The surface our nanobody covers is mostly β-strand, with a few loop residues around it. It offers hydrophobic side chains, some charges and a stretch of accessible backbone, and it belongs to a Bacillales protein annotated as acetyl-CoA acetyltransferase.

Here is the target, possibly a single domain: MGIQAGMQQRVLYQADNQYVQNLKSVRHHLHNVCRQHVNQLVQVQTMDGQIVTGRILGCDRGLFYLGVQQHGGQRAFFGSSDEAILTLVLYELLVITLLYT

And here is the starting nanobody: QVQLVESGGGMVQPGGSLRLSCAASGFTFEDYIMAWVRRAPGKGPEWVSTIIANLGITYYADSVKGRFTISRDNAKNTLYLQMNSLKPEDTALYYCARGHEYTVRPHGVDYEYWGQGTQVTVSS

A model of the two together, with the target as the first chain:
Amino acid sequence: MGIQAGMQQRVLYQADNQYVQNLKSVRHHLHNVCRQHVNQLVQVQTMDGQIVTGRILGCDRGLFYLGVQQHGGQRAFFGSSDEAILTLVLYELLVITLLYT
Amino acid sequence: QVQLVESGGGMVQPGGSLRLSCAASGFTFEDYIMAWVRRAPGKGPEWVSTIIANLGITYYADSVKGRFTISRDNAKNTLYLQMNSLKPEDTALYYCARGHEYTVRPHGVDYEYWGQGTQVTVSS
């Protein structure tokens, strides 16, 4: 089904309603996880098989922010932390595991 | 095409204040980590401040902590730097910078896109 306005519009893609509802539910759940576990150390597993350990900085819309320590041959500079900010796509997260420390 | 246009620089006496603005276009502004970097005469780039999206998480160089405040208005695609208690050593060309898509080191100068800069001069 397409909707045309006076600007000559053509719908190229429209997501299935069930798919949209599932995404909204996942987003809501993950935002709650972010709010409840800010600054806590987690291990995150993504859809493409990446496994990353870091502290939760927060979620904003469809993005997940993780503070990750950099130890692979890089050194901290004056007045800086050894932490990088990794931006992940929220819907690509499969597992978030709280690491007790 | 990514564009970052800084404004708000000028000449000011020590102790004065300025507010810098950076108008962003050509990308989804609110998805990106943004920063201010400055270049003083005869020096390389020096990181000033970084802000993560709309999370209220900010980072500052020690030399500006307590005096400068970074903020952003995602509805207006604009990044700000409020500079108070300005000192002669704050004299520099100030650049708006956009972080890389996935990884940003907030204390560094490795940013993907840069504006042309706006000059701030603090002198008697």

All structures and binding effects here are computed estimates, still to be confirmed by experiment. Numbering is sequential along each chain, not by an antibody scheme. Each variant is made from the running best and compared with it.

We begin with E30Q/I52Y. In CDR1, E30 forms a salt bridge and a backbone hydrogen bond with target R61; in CDR2, I52 rests against target Y65 and I85. The pair is computed to be strongly unfavorable, and no reliable binding pose emerges. Tyrosine may be too bulky here, though we cannot separate the replacements.

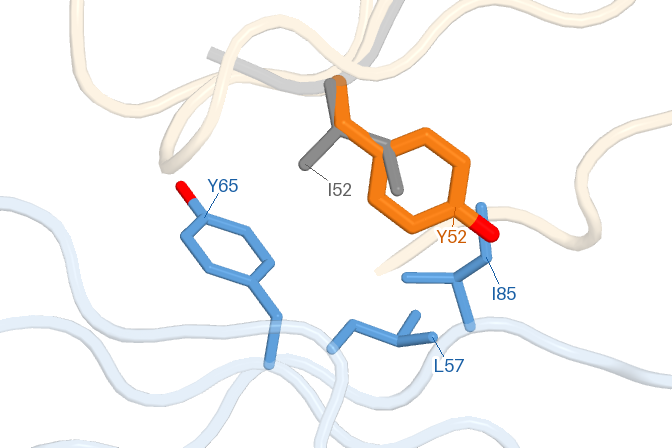
I52Y is overlaid on the earlier pose, with the old side chain gray, the new one orange and target L57, Y65 and I85 blue. Only one of the repeated predictions is pictured each time, with dashes for its possible hydrogen bonds; the discussion ignores those that don't recur across predictions.

T103I/P106W takes us to CDR3, where T103 grazes target A84, I85 and L86, and P106 lies against I85. This variant is also computed to be very unfavorable. It cannot be placed with confidence, perhaps because tryptophan adds bulk while removing proline's restraint on the loop.

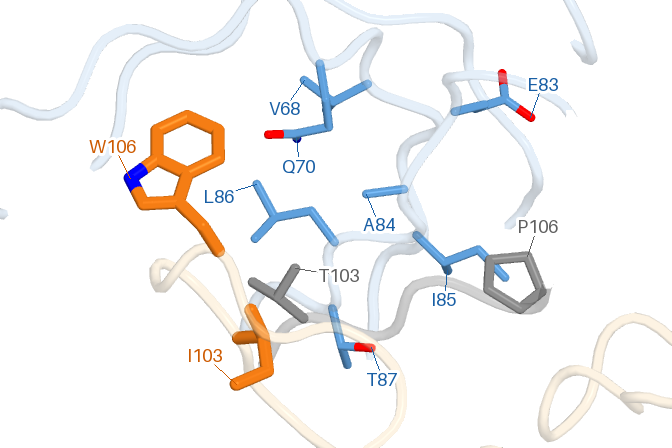
T103I/P106W is laid onto the earlier pose beside target residues E83 through T87.

V104M alters a residue whose backbone hydrogen-bonds to the backbone of target I85. On its own, it is computed to be highly unfavorable, leaving the pose uncertain. Methionine has the same backbone groups, so valine's β-branched shape probably helps hold the loop extended for pairing.

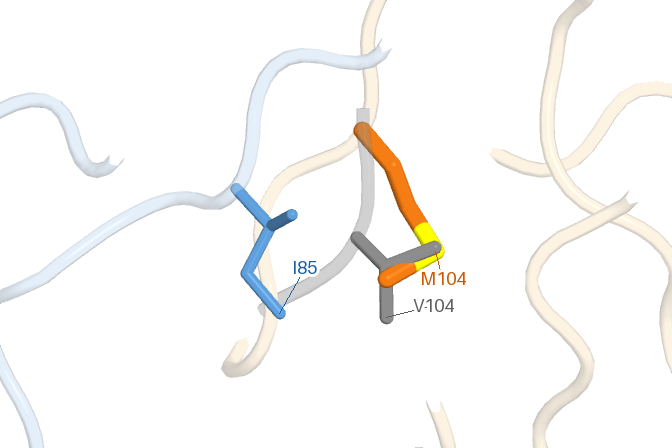
V104M appears with target I85.

In T103Y/R105N, we replace the lightly touching threonine along with R105, which leans on target Q70 and hydrogen-bonds to it. The result is computed to be unfavorable. There are no dependable new contacts to read, but asparagine may be too short to reach Q70.

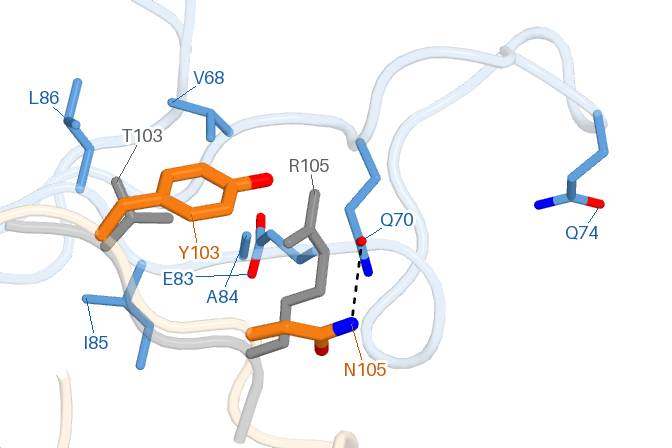
T103Y/R105N is shown with target residues including Q70, A84, I85 and L86.

Next comes L55D/E101Q. Binder L55 covers target G58, D60 and Y65, while E101 just brushes target T87. Together they are computed to be unfavorable, with no clear pose. One plausible cost is putting a carboxylate beside target D60, where leucine supplies nonpolar packing.

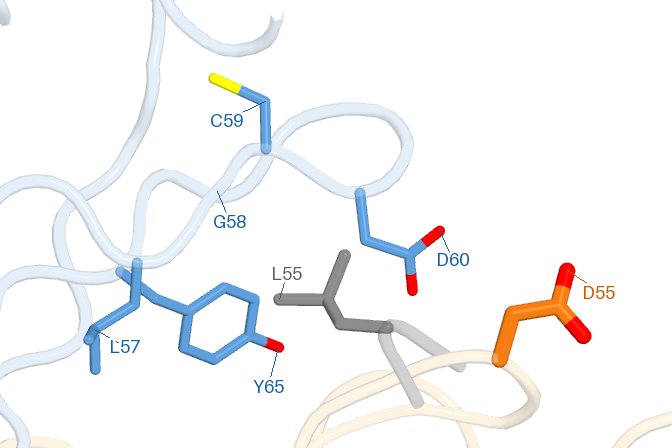
L55D is superimposed on the earlier pose near target G58, D60 and Y65.

A53S/Y102W changes an alanine tucked against target D60 and Y65, and a tyrosine whose backbone pairs with that of target T87. This combination is computed to be strongly unfavorable, and its placement is unresolved. Burying a hydroxyl or accommodating the larger ring could each be responsible.

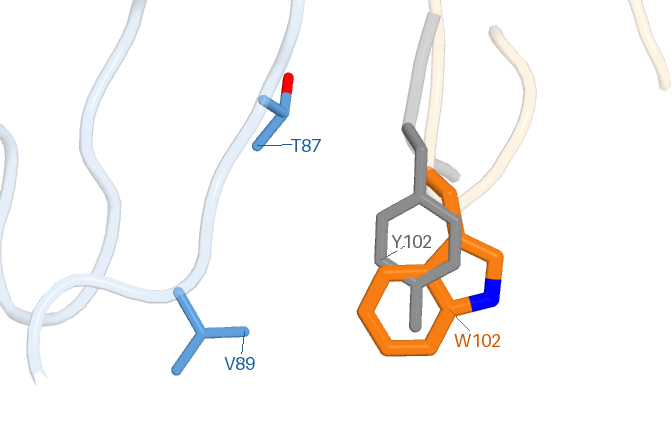
Y102W is laid onto the earlier pose by target T87 and V89.

Now consider H107R. The histidine, in CDR3, sits against target S81 and hydrogen-bonds to its backbone. The replacement is computed to be favorable, and it succeeds the starting design as the running best. Arginine still contacts S81 but lacks the hydrogen bond, so the contacts do not explain the gain.

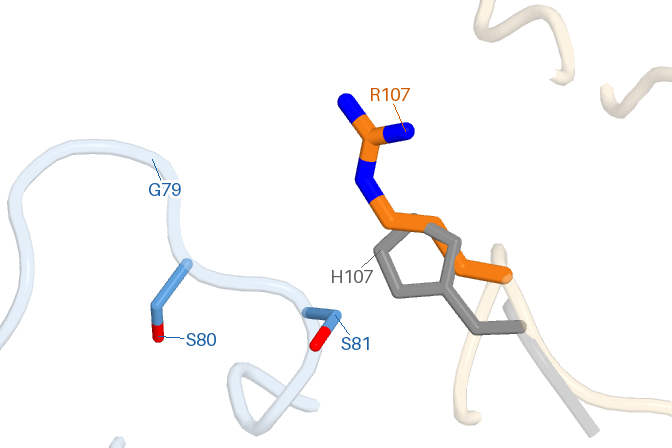
H107R is drawn beside target G79, S80 and S81.

At the same position, R107T exchanges the arginine lying against target S81 for threonine. That is computed to be very unfavorable, and we keep arginine. No trustworthy pose results; a short, branched side chain may lack the reach of histidine and arginine.

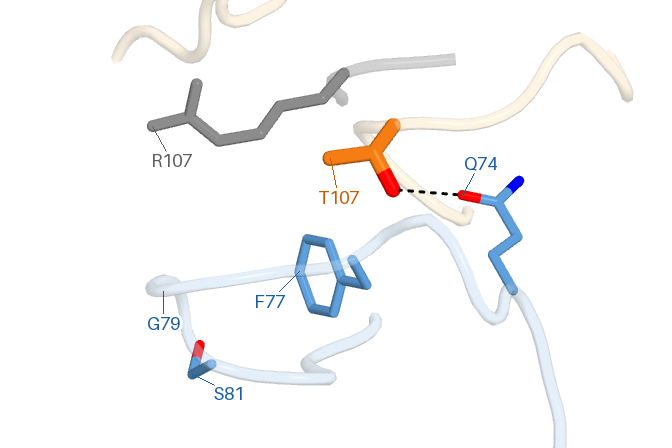
R107T appears with target Q74, F77, G79 and S81.

Back in CDR1, D31Y replaces an aspartate that forms a salt bridge with target R61 and touches target L63. The change is computed to be unfavorable. Tyrosine packs against both, and binder N54 gains packing and a hydrogen bond with target D60. Apparently these additions do not repay the lost charge pairing.

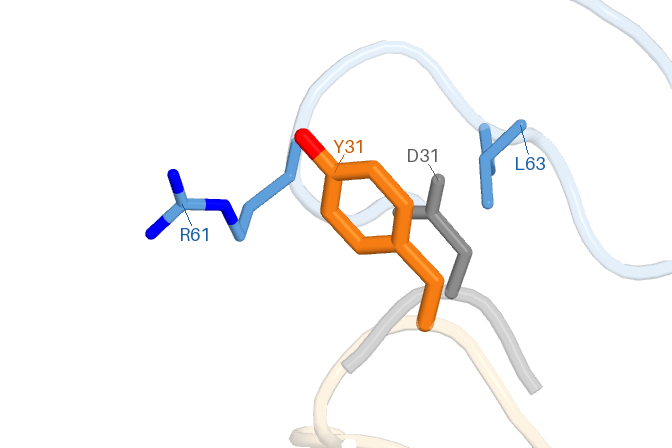
D31Y is shown with target R61 and L63.

I33V trims one carbon from a CDR1 side chain resting on target I85. Even this is computed to be unfavorable. Valine scarcely reaches I85; elsewhere, binder L55 gains contact with target L57, and binder N54 loses a backbone hydrogen bond to target D60. Looser packing around I85 is a likely cause.

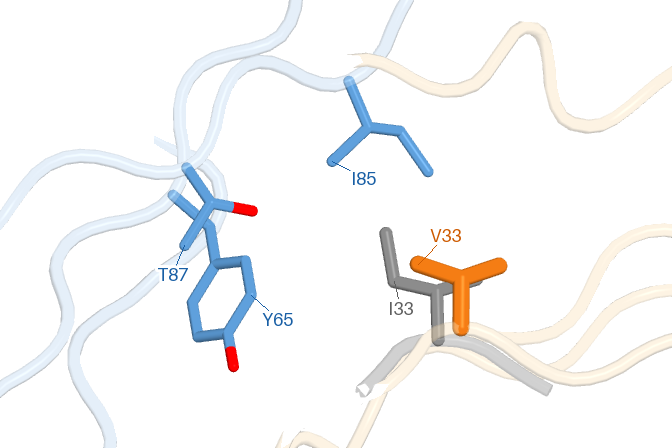
I33V is drawn with target Y65, I85 and T87.

Y59H concerns a CDR2 residue that also presses on target I85. Histidine here is computed to be highly unfavorable, and the complex has no reliable arrangement. The smaller, more polar ring probably makes a poorer cover for isoleucine.

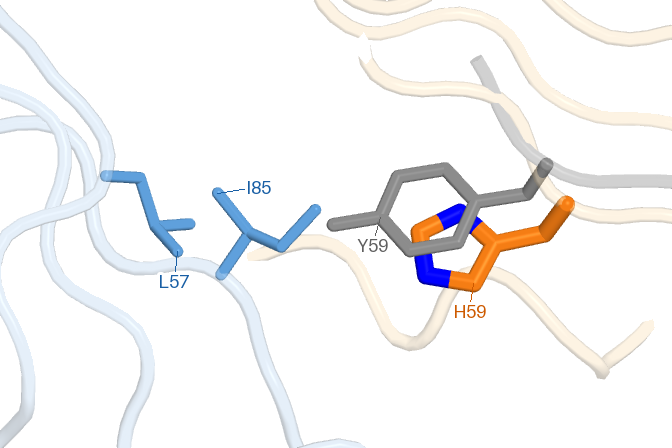
Y59H appears beside target L57 and I85.

With A53V/P106A, we enlarge the alanine against target D60 and Y65 and remove the proline ring against target I85. The variant is computed to be strongly unfavorable. Without a credible pose, we can only suspect crowding at binder position 53, a slacker CDR3, or both.

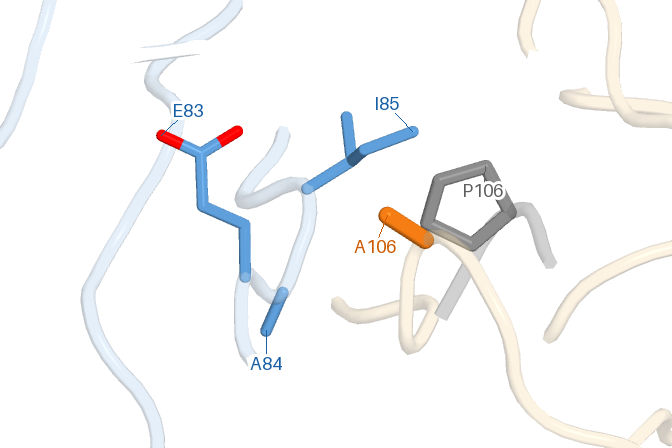
P106A is shown near target E83, A84 and I85.

E101R/Y102D reverses a charge that skims target T87 and replaces the tyrosine paired with T87's backbone. The pair is computed to be favorable, and both replacements join R107 in the running best. R101 lightly touches target L63 and T87, and D102 keeps the backbone pairing, although binder N54 loses its backbone hydrogen bond to target D60. The aromatic ring seems dispensable, but these contacts leave the improvement unexplained.

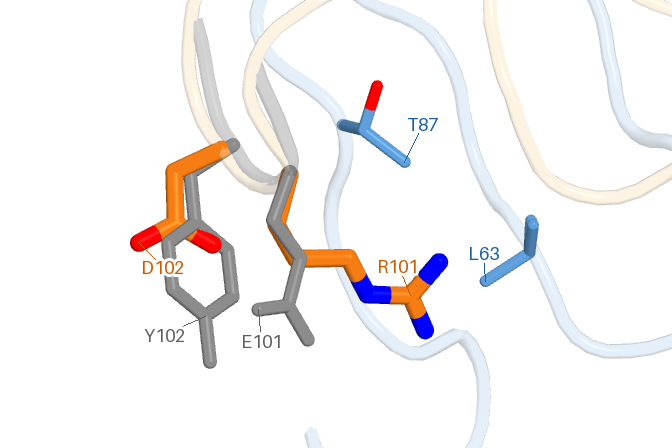
E101R/Y102D is drawn with target L63 and T87.

L55G/T103V removes the leucine side chain from target G58 and Y65, and swaps a hydroxyl for a methyl beside target A84, I85 and L86. This is computed to be very unfavorable, with the pose undetermined. Glycine presumably gives up useful packing, although the threonine may matter more than its light contacts suggest.

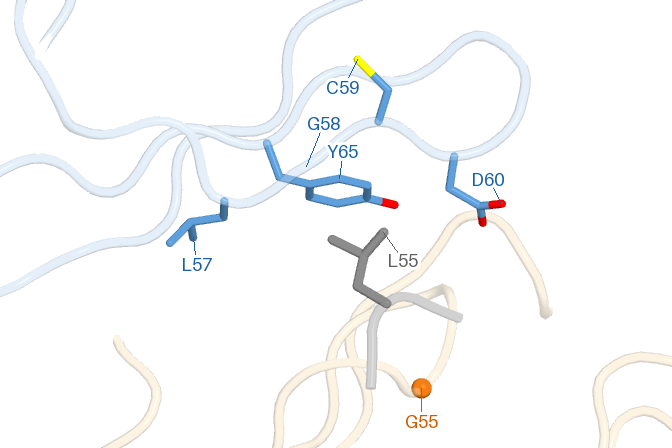
L55G is overlaid on the earlier pose near target L57, G58 and Y65.

E30D/D102P shortens the acid bridging to target R61 and puts proline where the binder's backbone pairs with target T87. The outcome is computed to be strongly unfavorable, and no convincing complex emerges. Proline lacks an amide hydrogen and restricts the backbone, which could disrupt pairing; the shorter acid may contribute too.

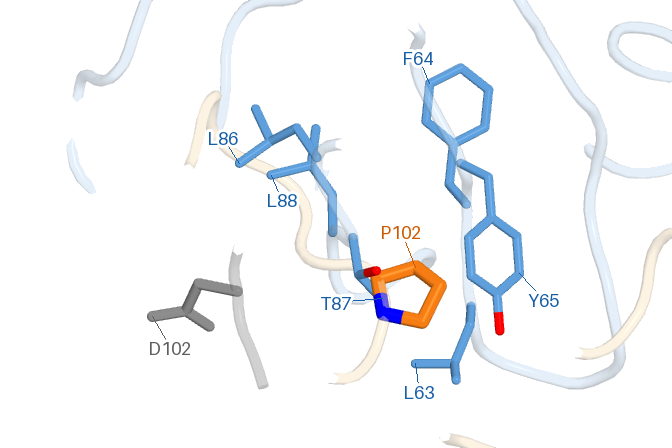
D102P is laid onto the earlier pose near target L86, T87 and L88.

E30R/D102K makes those same positions positive, one facing target R61 and the other paired with target T87. It is computed to be favorable and becomes the running best. R30 forms a salt bridge with target D60 and still lies against R61 despite their like charges, while K102 preserves the backbone bond. Binder D31 now sits near the similarly charged D60. The new salt bridge may outweigh these repulsions, but neither replacement is tested alone.

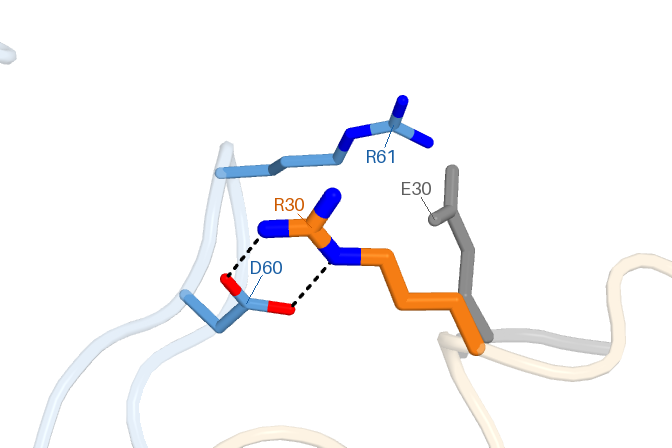
E30R appears with target D60 and R61.

That makes the overall best design E30R/E101R/Y102K/H107R. Relative to the start, it is computed to be strongly favorable, and its interface is predicted with moderate confidence.

Its sequence is: QVQLVESGGGMVQPGGSLRLSCAASGFTFRDYIMAWVRRAPGKGPEWVSTIIANLGITYYADSVKGRFTISRDNAKNTLYLQMNSLKPEDTALYYCARGHRKTVRPRGVDYEYWGQGTQVTVSS

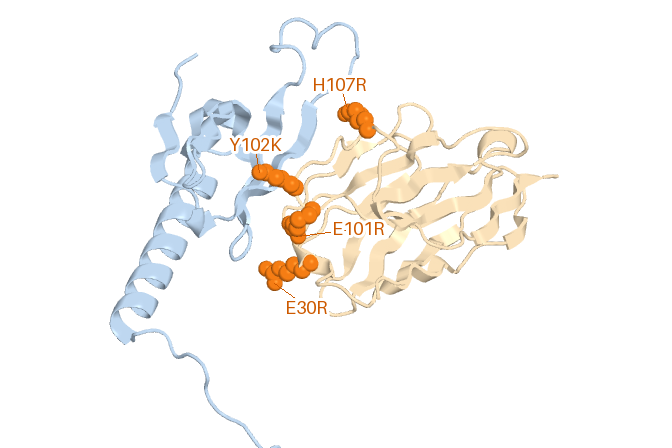
The whole final complex has the target in pale blue and the binder in pale orange, with side chains that differ from the start as orange spheres.

So what does this target want? The predictions favor a fitted hydrophobic cover: binder I33, I52, Y59 and P106 around target I85, binder I52, A53 and L55 against target Y65, and binder L55 and I57 on target L57. They also favor CDR3 backbone pairing, from positions 102 and 104 to target T87 and I85. Position 102 keeps that bond as tyrosine, aspartate or lysine, whereas 104 prefers valine to methionine.

Around this core, the predictions favor long, positive side chains, with binder R30 by target D60, R105 on target Q70 and R107 on target S81, though only the last is tested in isolation. They also favor retaining binder D31 over tyrosine. They argue against shrinking the side chains that cover target I85 and, more tentatively because the evidence comes from paired replacements, against enlarging binder positions 52 and 53, replacing L55 or T103, or putting proline at 102.